Mutational analysis of a nanobody designed against a bacterial peptidyl-prolyl cis-trans isomerase

Target isomerase: MTDSADQYSTLPSGIRYRDEVVGEGESPRPGQWVTVHYTGWLDDQGKPGRKFDSSRDRGDPFQFMIGMGQVISGWDIGVSTMKVGGRRILVLPPEHGYGARGAGGVIPPNATLIFDVELLGLG

Starting nanobody (VHH): EVQLVESGGGLVKPGGSLRLSCAASGFTFSSYNMAWFRQAPGKEREFVSAIWSDGGTEYADSVKGRFTISRDNAKNSLYLQMNSLRAEDTAVYYCAAARAGPINLDLPRGYTYWGQGTLVTVSS

A model of the two together, with the target as the first chain:
Amino acid sequence: MTDSADQYSTLPSGIRYRDEVVGEGESPRPGQWVTVHYTGWLDDQGKPGRKFDSSRDRGDPFQFMIGMGQVISGWDIGVSTMKVGGRRILVLPPEHGYGARGAGGVIPPNATLIFDVELLGLG
Amino acid sequence: EVQLVESGGGLVKPGGSLRLSCAASGFTFSSYNMAWFRQAPGKEREFVSAIWSDGGTEYADSVKGRFTISRDNAKNSLYLQMNSLRAEDTAVYYCAAARAGPINLDLPRGYTYWGQGTLVTVSS
Repeated sequence: MTDSADQYSTLPSGIRYRDEVVGEGESPRPGQWVTVHYTGWLDDQGKPGRKFDSSRDRGDPFQFMIGMGQVISGWDIGVSTMKVGGRRILVLPPEHGYGARGAGGVIPPNATLIFDVELLGLG
Repeated sequence: EVQLVESGGGLVKPGGSLRLSCAASGFTFSSYNMAWFRQAPGKEREFVSAIWSDGGTEYADSVKGRFTISRDNAKNSLYLQMNSLRAEDTAVYYCAAARAGPINLDLPRGYTYWGQGTLVTVSS
């Protein structure tokens, strides 16, 4: 780890997270619809590099059914312990992002991804 | 109401070409990731190709270099140009759509809307 001991928690999966806001609501359960705003960047030496996607830029929150493999595994794992109203930074190793394949020339092979995720609602 | 309608399937000899089309309606096409999947008799539905809302493309290894995916956002249409067709390409081909986001492009579970399919038969 190159960050301070208090900045990120590391899950057994290798996913790192830091809560900017711990929400006061409930956490999602597998199979629930969740609504988020997010921004994603390529990692640049532990900090956000090139932005590759944002629901905020579209003005349109993103919805998915959590725990069902609709999204990359880093999201199914990393969002599952958030609480509604929370805002979390996720740092996803490639195996929990787009792996060795990458994605459409926007995300290179073996990229670490950084996401800022705000959990807006369940249901 | 969302609709995805595939067309362009048919019978073709090995080495031949076909162009599939998928006409989309009922959603903002330019905001969606689009994909082709296929299913041969007795097999699981498998990923063929995807195109992100921003135009980036992905291909299954088995079709790379032979198939080309494209989209025309003005016409709400998705296309698959299939060249150098082989008997193993015989399948029902499905158009699928998912909202832009960090979806698993390779897995059917990531896609919200599906067409009814168009049959491609590659046979002598």

The target site combined a nonpolar cluster (Tyr38, Phe62, Ile72, Trp75 and Phe115) with two loop segments, Met68 to Ile72 and Tyr98 to Val106. The nanobody engaged it mainly through CDR3, with Pro102 against the cluster, while Trp52 and Glu58 of CDR2 reached the second loop. Numbering is sequential along each chain and follows no antibody scheme.

Nothing was measured in a laboratory; all structures and outcomes were computed predictions. Each trial was made from, and compared with, the best design so far, called the parent.

Trial 1. R109H left predicted binding essentially unchanged. Arg109 in CDR3 had hydrogen-bonded to the backbone of target Met68, whereas histidine only grazed target Gln70, suggesting that the bond contributed little. The parent was kept.

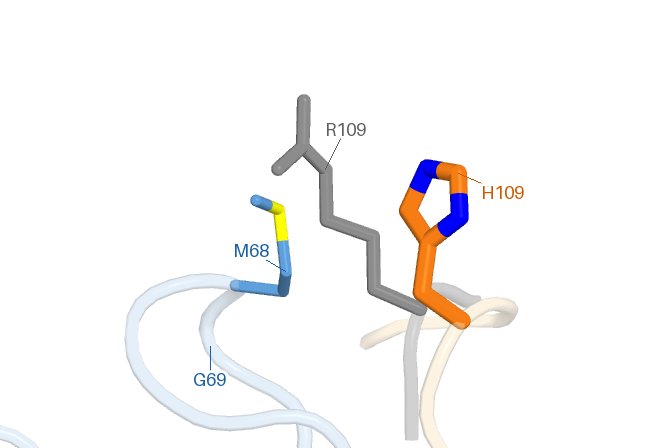
R109H near target Met68 and Gly69, with the old side chain gray, the new one orange and target residues blue. In every panel, a dashed line is a polar contact in that particular model; the text counts only contacts that most of the models share.

Trial 2. With L105Y in CDR3, predicted affinity rose sharply. Leucine had made no consistent contact, but tyrosine lay against target Tyr98, Arg101, Gly102 and Ala103 and hydrogen-bonded to the Gly102 backbone. Its ring and hydroxyl probably supplied reach and polarity that leucine lacked. Binder Trp52 also exchanged contact with target Tyr98 for Gly104. This variant became the parent.

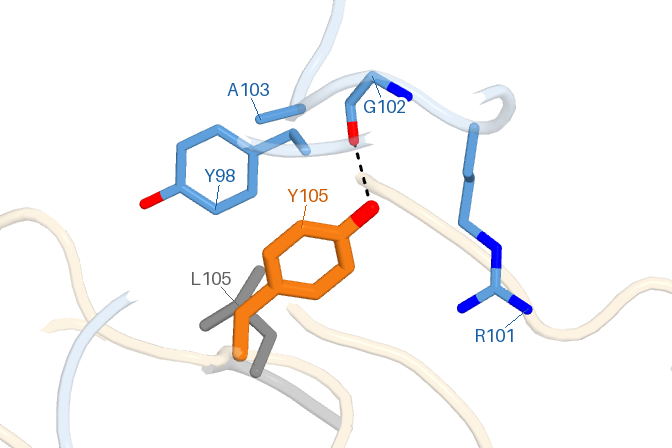
L105Y with target Tyr98, Arg101, Gly102 and Ala103.

Trial 3. W52F in CDR2 was predicted to be beneficial and was carried forward. Both rings rested on target Ala103 and Gly104, so the contacts did not explain the gain, although the smaller ring may have fitted more easily.

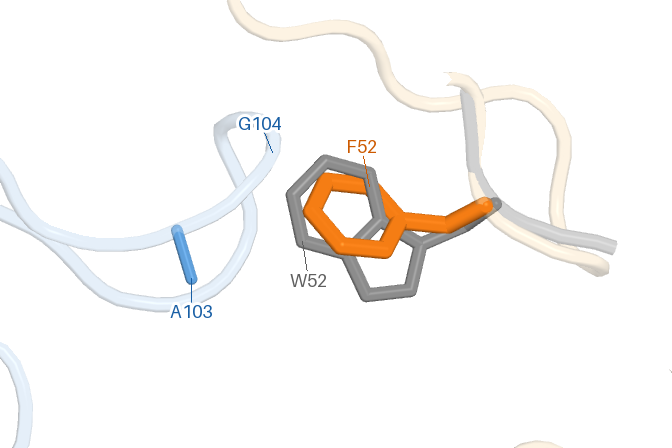
W52F beside target Ala103 and Gly104.

Trial 4. S31N in CDR1 was predicted to be neutral and was not adopted. Serine had no lasting contact, and asparagine merely brushed target Arg58, as expected of a peripheral position.

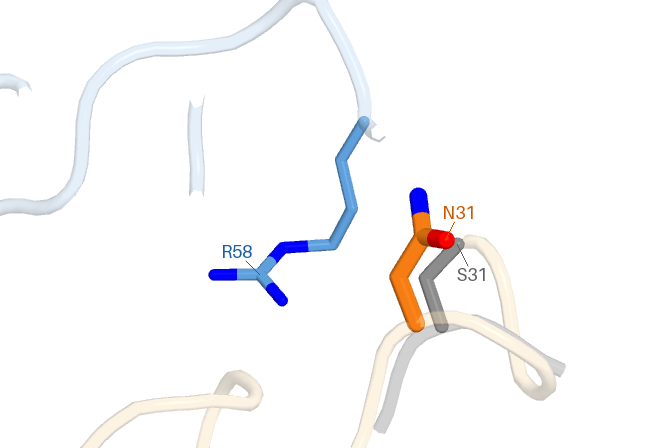
S31N near target Arg58.

Trial 5. Together, I103Y and R109M greatly reduced predicted binding. Binder Tyr103 kept the backbone hydrogen bond to target Tyr98 and added contacts with Phe62 and Gln70. Binder Met109 leaned on target Met68, whereas the parent's arginine had bonded to the Gly69 backbone. Elsewhere, binder Ala100 lost its backbone bond to target Arg58, and binder Pro102 lost target Phe115. CDR3 may have shifted, but neither mutation could be blamed alone.

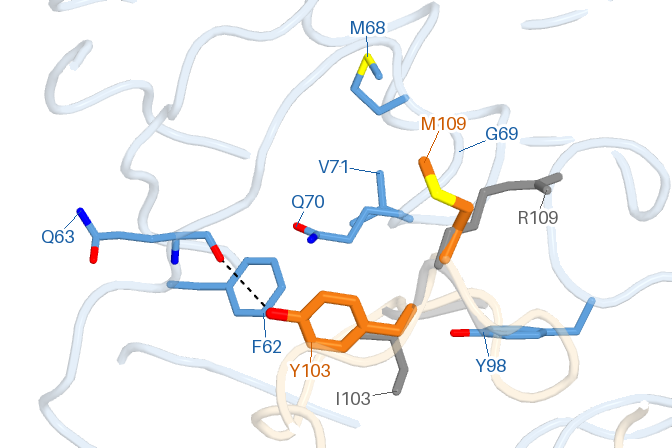
I103Y and R109M with target Phe62, Met68, Gly69, Gln70 and Tyr98.

Trial 6. Predicted affinity was about the same with G110A in CDR3. The added methyl group turned a marginal contact with target Gln70 into a closer one, to no evident advantage, and glycine was retained.

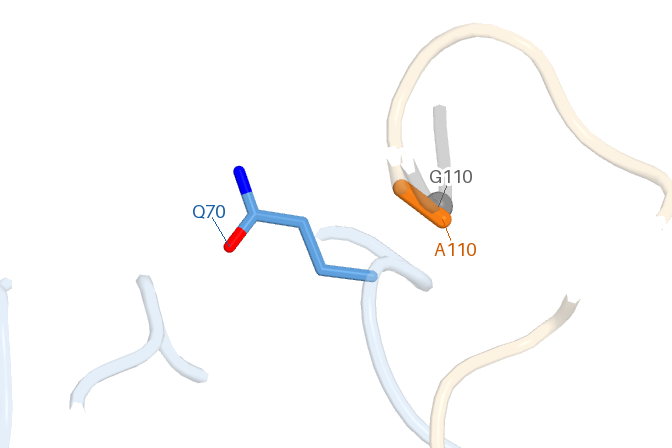
G110A beside target Gln70.

Trial 7. E58L in CDR2 was predicted to destabilize the complex strongly. Glutamate had contacted target Arg101, Ala103 and Gly104 and hydrogen-bonded to the Gly104 backbone. Leucine, whose side chain cannot form that bond, kept only Arg101. Binder Tyr105 also lost its contact with target Arg101 and its bond to Gly102, suggesting that glutamate supported the neighboring interactions.

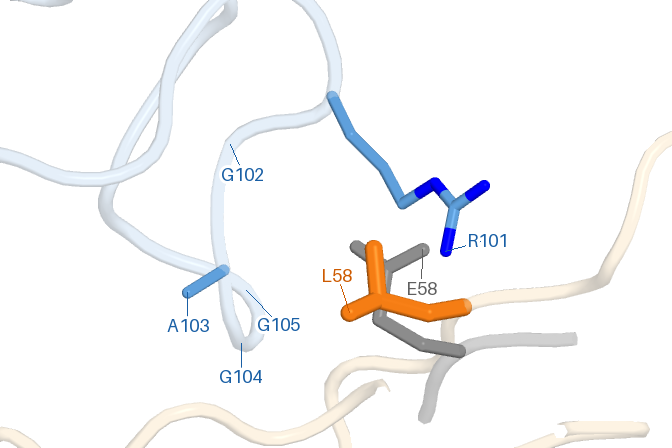
E58L with the target loop from Arg101 to Gly105.

Trial 8. Predicted affinity fell steeply with P102F. Proline had nestled against the whole nonpolar cluster. Phenylalanine kept the backbone bond to target Ile72, lost Phe62 and reached target Phe52, Asp53 and Tyr98. The wider contact probably could not compensate for losing proline's compact shape and its restraint on the CDR3 backbone.

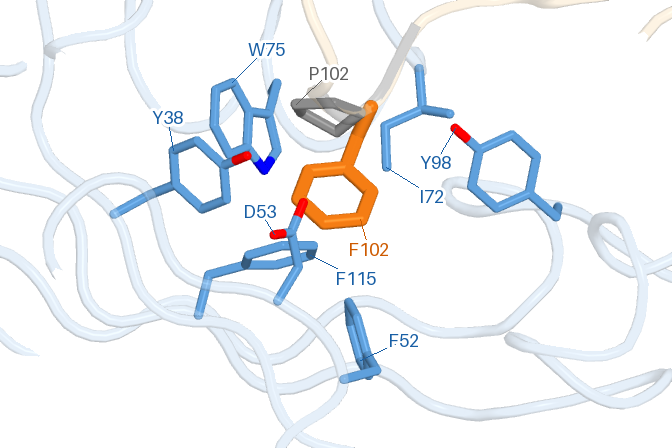
P102F among target Tyr38, Phe52, Asp53, Ile72, Trp75, Tyr98 and Phe115.

Trial 9. The CDR3 pair N104W and D106E was predicted to be highly deleterious. Binder Asn104 had hydrogen-bonded to the backbones of target Gly69 and Val71. Tryptophan lost both bonds, kept the main-chain bond to target Gln70 and met Tyr98. Binder Glu106 preserved aspartate's salt bridge to target Arg101, which made position 104 the likelier cause, though the pair could not establish this.

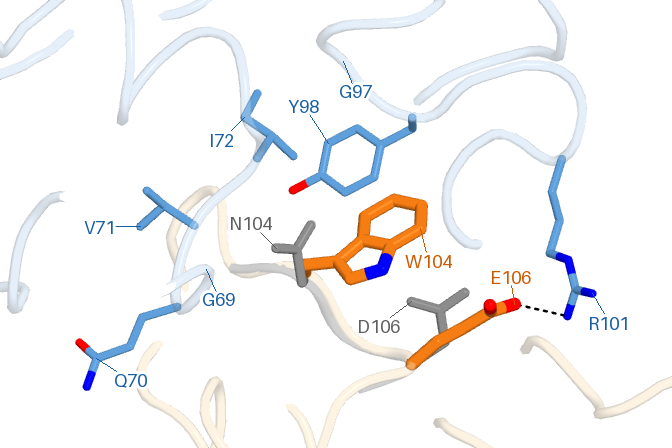
N104W and D106E with target Gly69, Gln70, Val71, Tyr98 and Arg101.

Trial 10. With N104W alone, predicted affinity was much lower. Here tryptophan lay against target Gly69, Val71 and Ile72 and retained bonds to Gln70 and Val71. The Gly69 bond disappeared, as did the contact of binder Pro102 with target Phe115. This mutation therefore sufficed for a large loss, perhaps because the indole displaced CDR3.

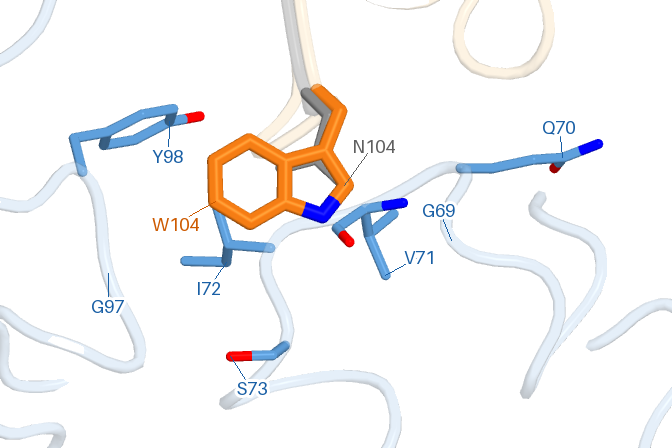
N104W with target Gly69 to Ser73, Gly97 and Tyr98.

Trial 11. G101R in CDR3 reduced predicted binding. Glycine had only skimmed the target. Arginine contacted target Phe52 and Asp53 and gained hydrogen bonds to Asp53, Tyr98 and Ala103. However, binder Ala100 lost its bond to target Arg58, and binder Pro102 lost its packing against target Ile72. Glycine may have given its neighbors room to settle.

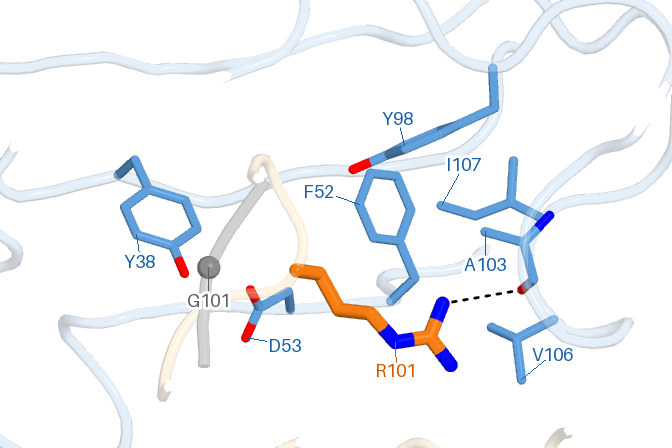
G101R with target Tyr38, Phe52, Asp53, Tyr98 and Ala103.

Trial 12. Y105S caused a large fall in predicted affinity. Serine kept neither tyrosine's contacts with target Tyr98, Arg101 and Ala103 nor its bond to Gly102. A hydroxyl on so short a side chain apparently could not reach the loop.

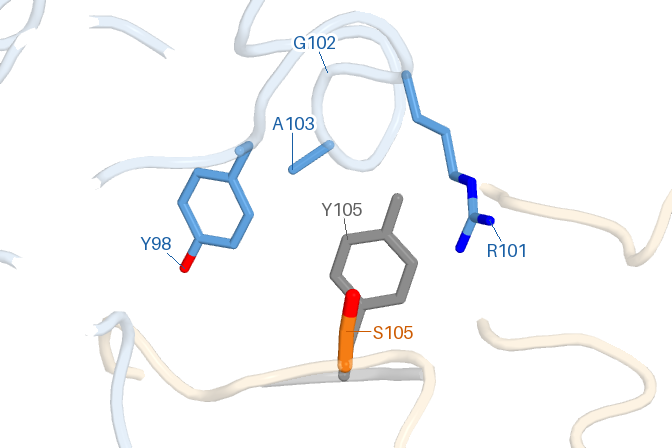
Y105S with target Tyr98, Arg101, Gly102 and Ala103.

Trial 13. Combining N104V with Y105V was predicted to destabilize the complex severely. Binder Val104 touched target Gln70 and Val71 but lacked asparagine's bonds to Gly69 and Val71, while binder Val105 scarcely reached target Tyr98. New interactions of binder Glu58 and Tyr59 with target Arg101 did not make up the deficit, which could not be apportioned between the mutations.

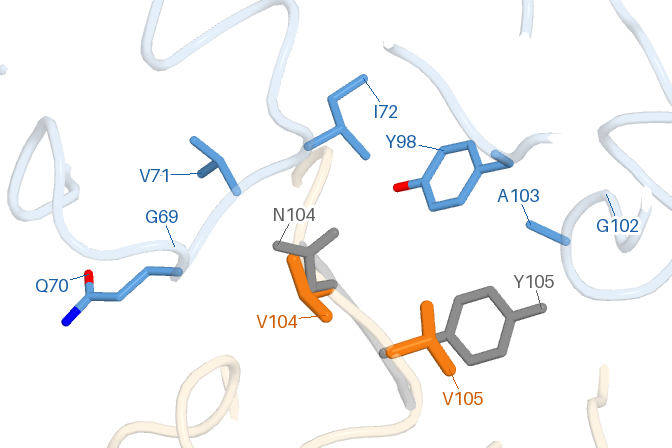
N104V and Y105V with target Gly69 to Ile72, Tyr98, Gly102 and Ala103.

Trial 14. For N104Y, predicted affinity was far lower. Tyrosine covered target Gly69, Val71 and Ile72 and bonded to the Ser73 backbone, but gave up the bonds to Gly69 and Val71. Binder Pro102 again lost target Phe115. As in every replacement of Asn104, added packing seemed a poor substitute for a small, well-placed amide.

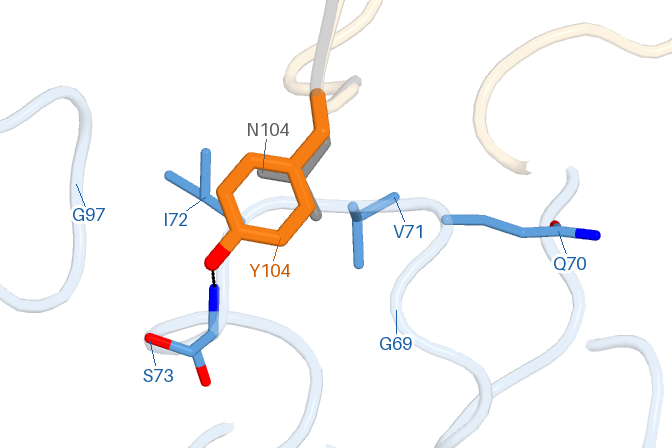
N104Y with target Gly69 to Ser73 and Gly97.

Trial 15. I103K in CDR3 was predicted to be deleterious. Lysine kept the backbone bond to target Tyr98 and added contact with Phe62, so no lost contact explained the result. Isoleucine's branched side chain may have shaped the loop better than lysine or the earlier tyrosine.

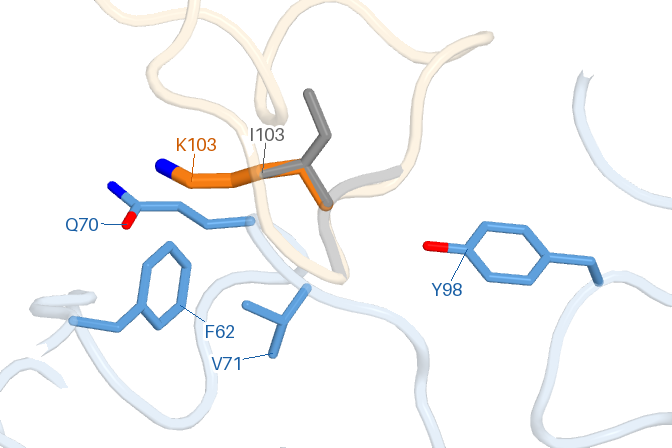
I103K with target Phe62, Gln70, Val71 and Tyr98.

Trial 16. With N33H in CDR1 and R99M in CDR3, predicted binding improved. Binder position 99 traded a salt bridge to target Asp60 for nonpolar contact with Phe62, a suitable partner for methionine. Neither residue at binder position 33 made a persistent target contact, but an indirect contribution could not be excluded. Both mutations entered the parent.

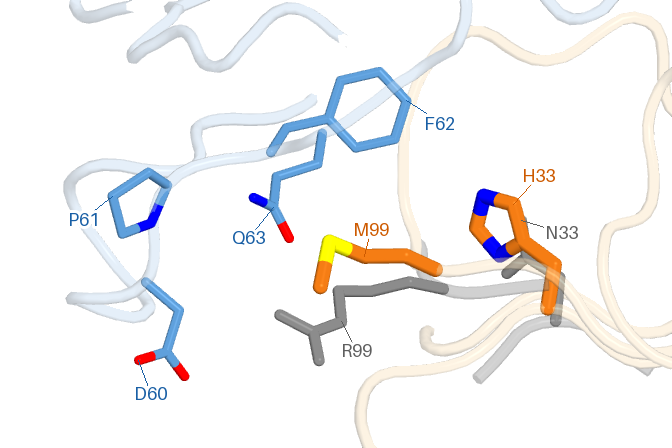
R99M and N33H with target Asp60 to Gln63.

Trial 17. Predicted affinity fell when Y105V was paired with R109E. Valine lost all of tyrosine's target contacts, and glutamate only brushed target Met68 to Gln70, where arginine had rested on Gly69. Binder Glu58 and Tyr59 gained polar interactions with target Arg101. Earlier trials pointed to the missing tyrosine as the likelier cause, although its effect was not isolated here.

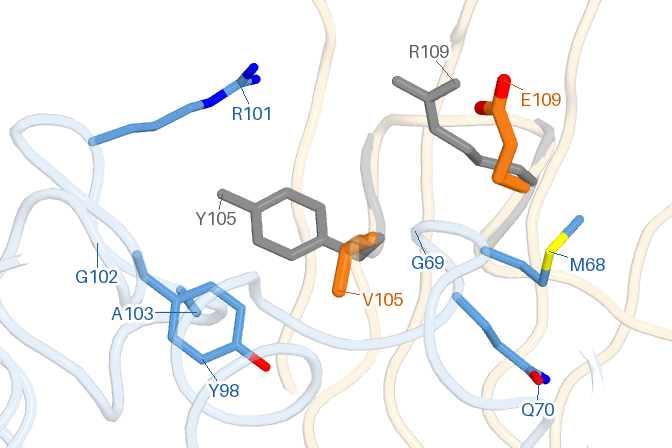
Y105V and R109E with target Met68 to Gln70, Tyr98 and Arg101 to Ala103.

Trial 18. M99Q was predicted to be roughly neutral. Glutamine preserved the contact with target Phe62 and added hydrogen bonds to the Pro61 and Gln63 backbones. These may only have repaid the cost of removing water from the amide. Methionine was kept.

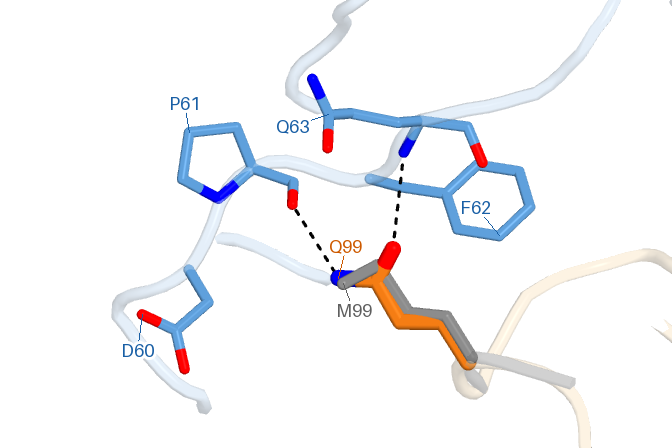
M99Q with target Asp60 to Gln63.

The best design came from trial 16 and carried N33H, W52F, R99M and L105Y. Its predicted affinity was much higher than that of the starting nanobody, and its interface was modelled with confidence.

Final nanobody: EVQLVESGGGLVKPGGSLRLSCAASGFTFSSYHMAWFRQAPGKEREFVSAIFSDGGTEYADSVKGRFTISRDNAKNSLYLQMNSLRAEDTAVYYCAAAMAGPINYDLPRGYTYWGQGTLVTVSS

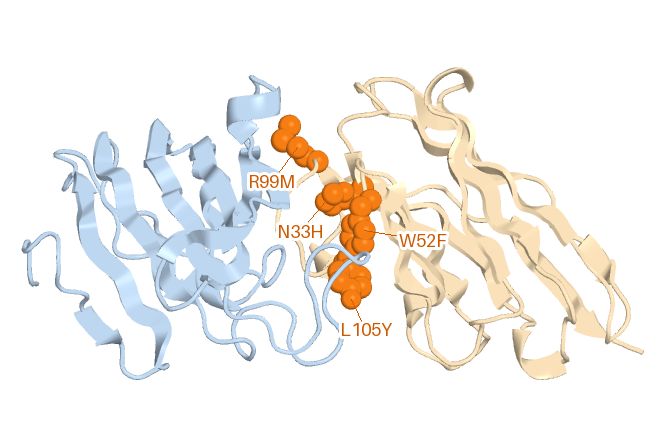
The final complex, with the target pale blue, the nanobody pale orange and side chains that differ from the start as orange spheres.

Against this target, the predictions favored a binder with compact Pro102 in the nonpolar cluster and side chains that hydrogen-bonded to the backbone of both target loops. The small amide of binder Asn104 served target Gly69 and Val71, while the long aromatic Tyr105 and acidic Glu58 of the binder served target Gly102 and Gly104, respectively. Around this core, they favored phenylalanine over tryptophan at binder position 52, retention of Gly101 and Ile103, and, with His33 present, methionine or glutamine at position 99 against target Phe62. Binder positions 31, 109 and 110 tolerated the single mutations tried. The changes to avoid were a bulky ring at 102 or 104, a short side chain at 105, and leucine at 58. Extra contacts were generally not predicted to help when they came at the expense of the loop hydrogen bonds or the proline's fit.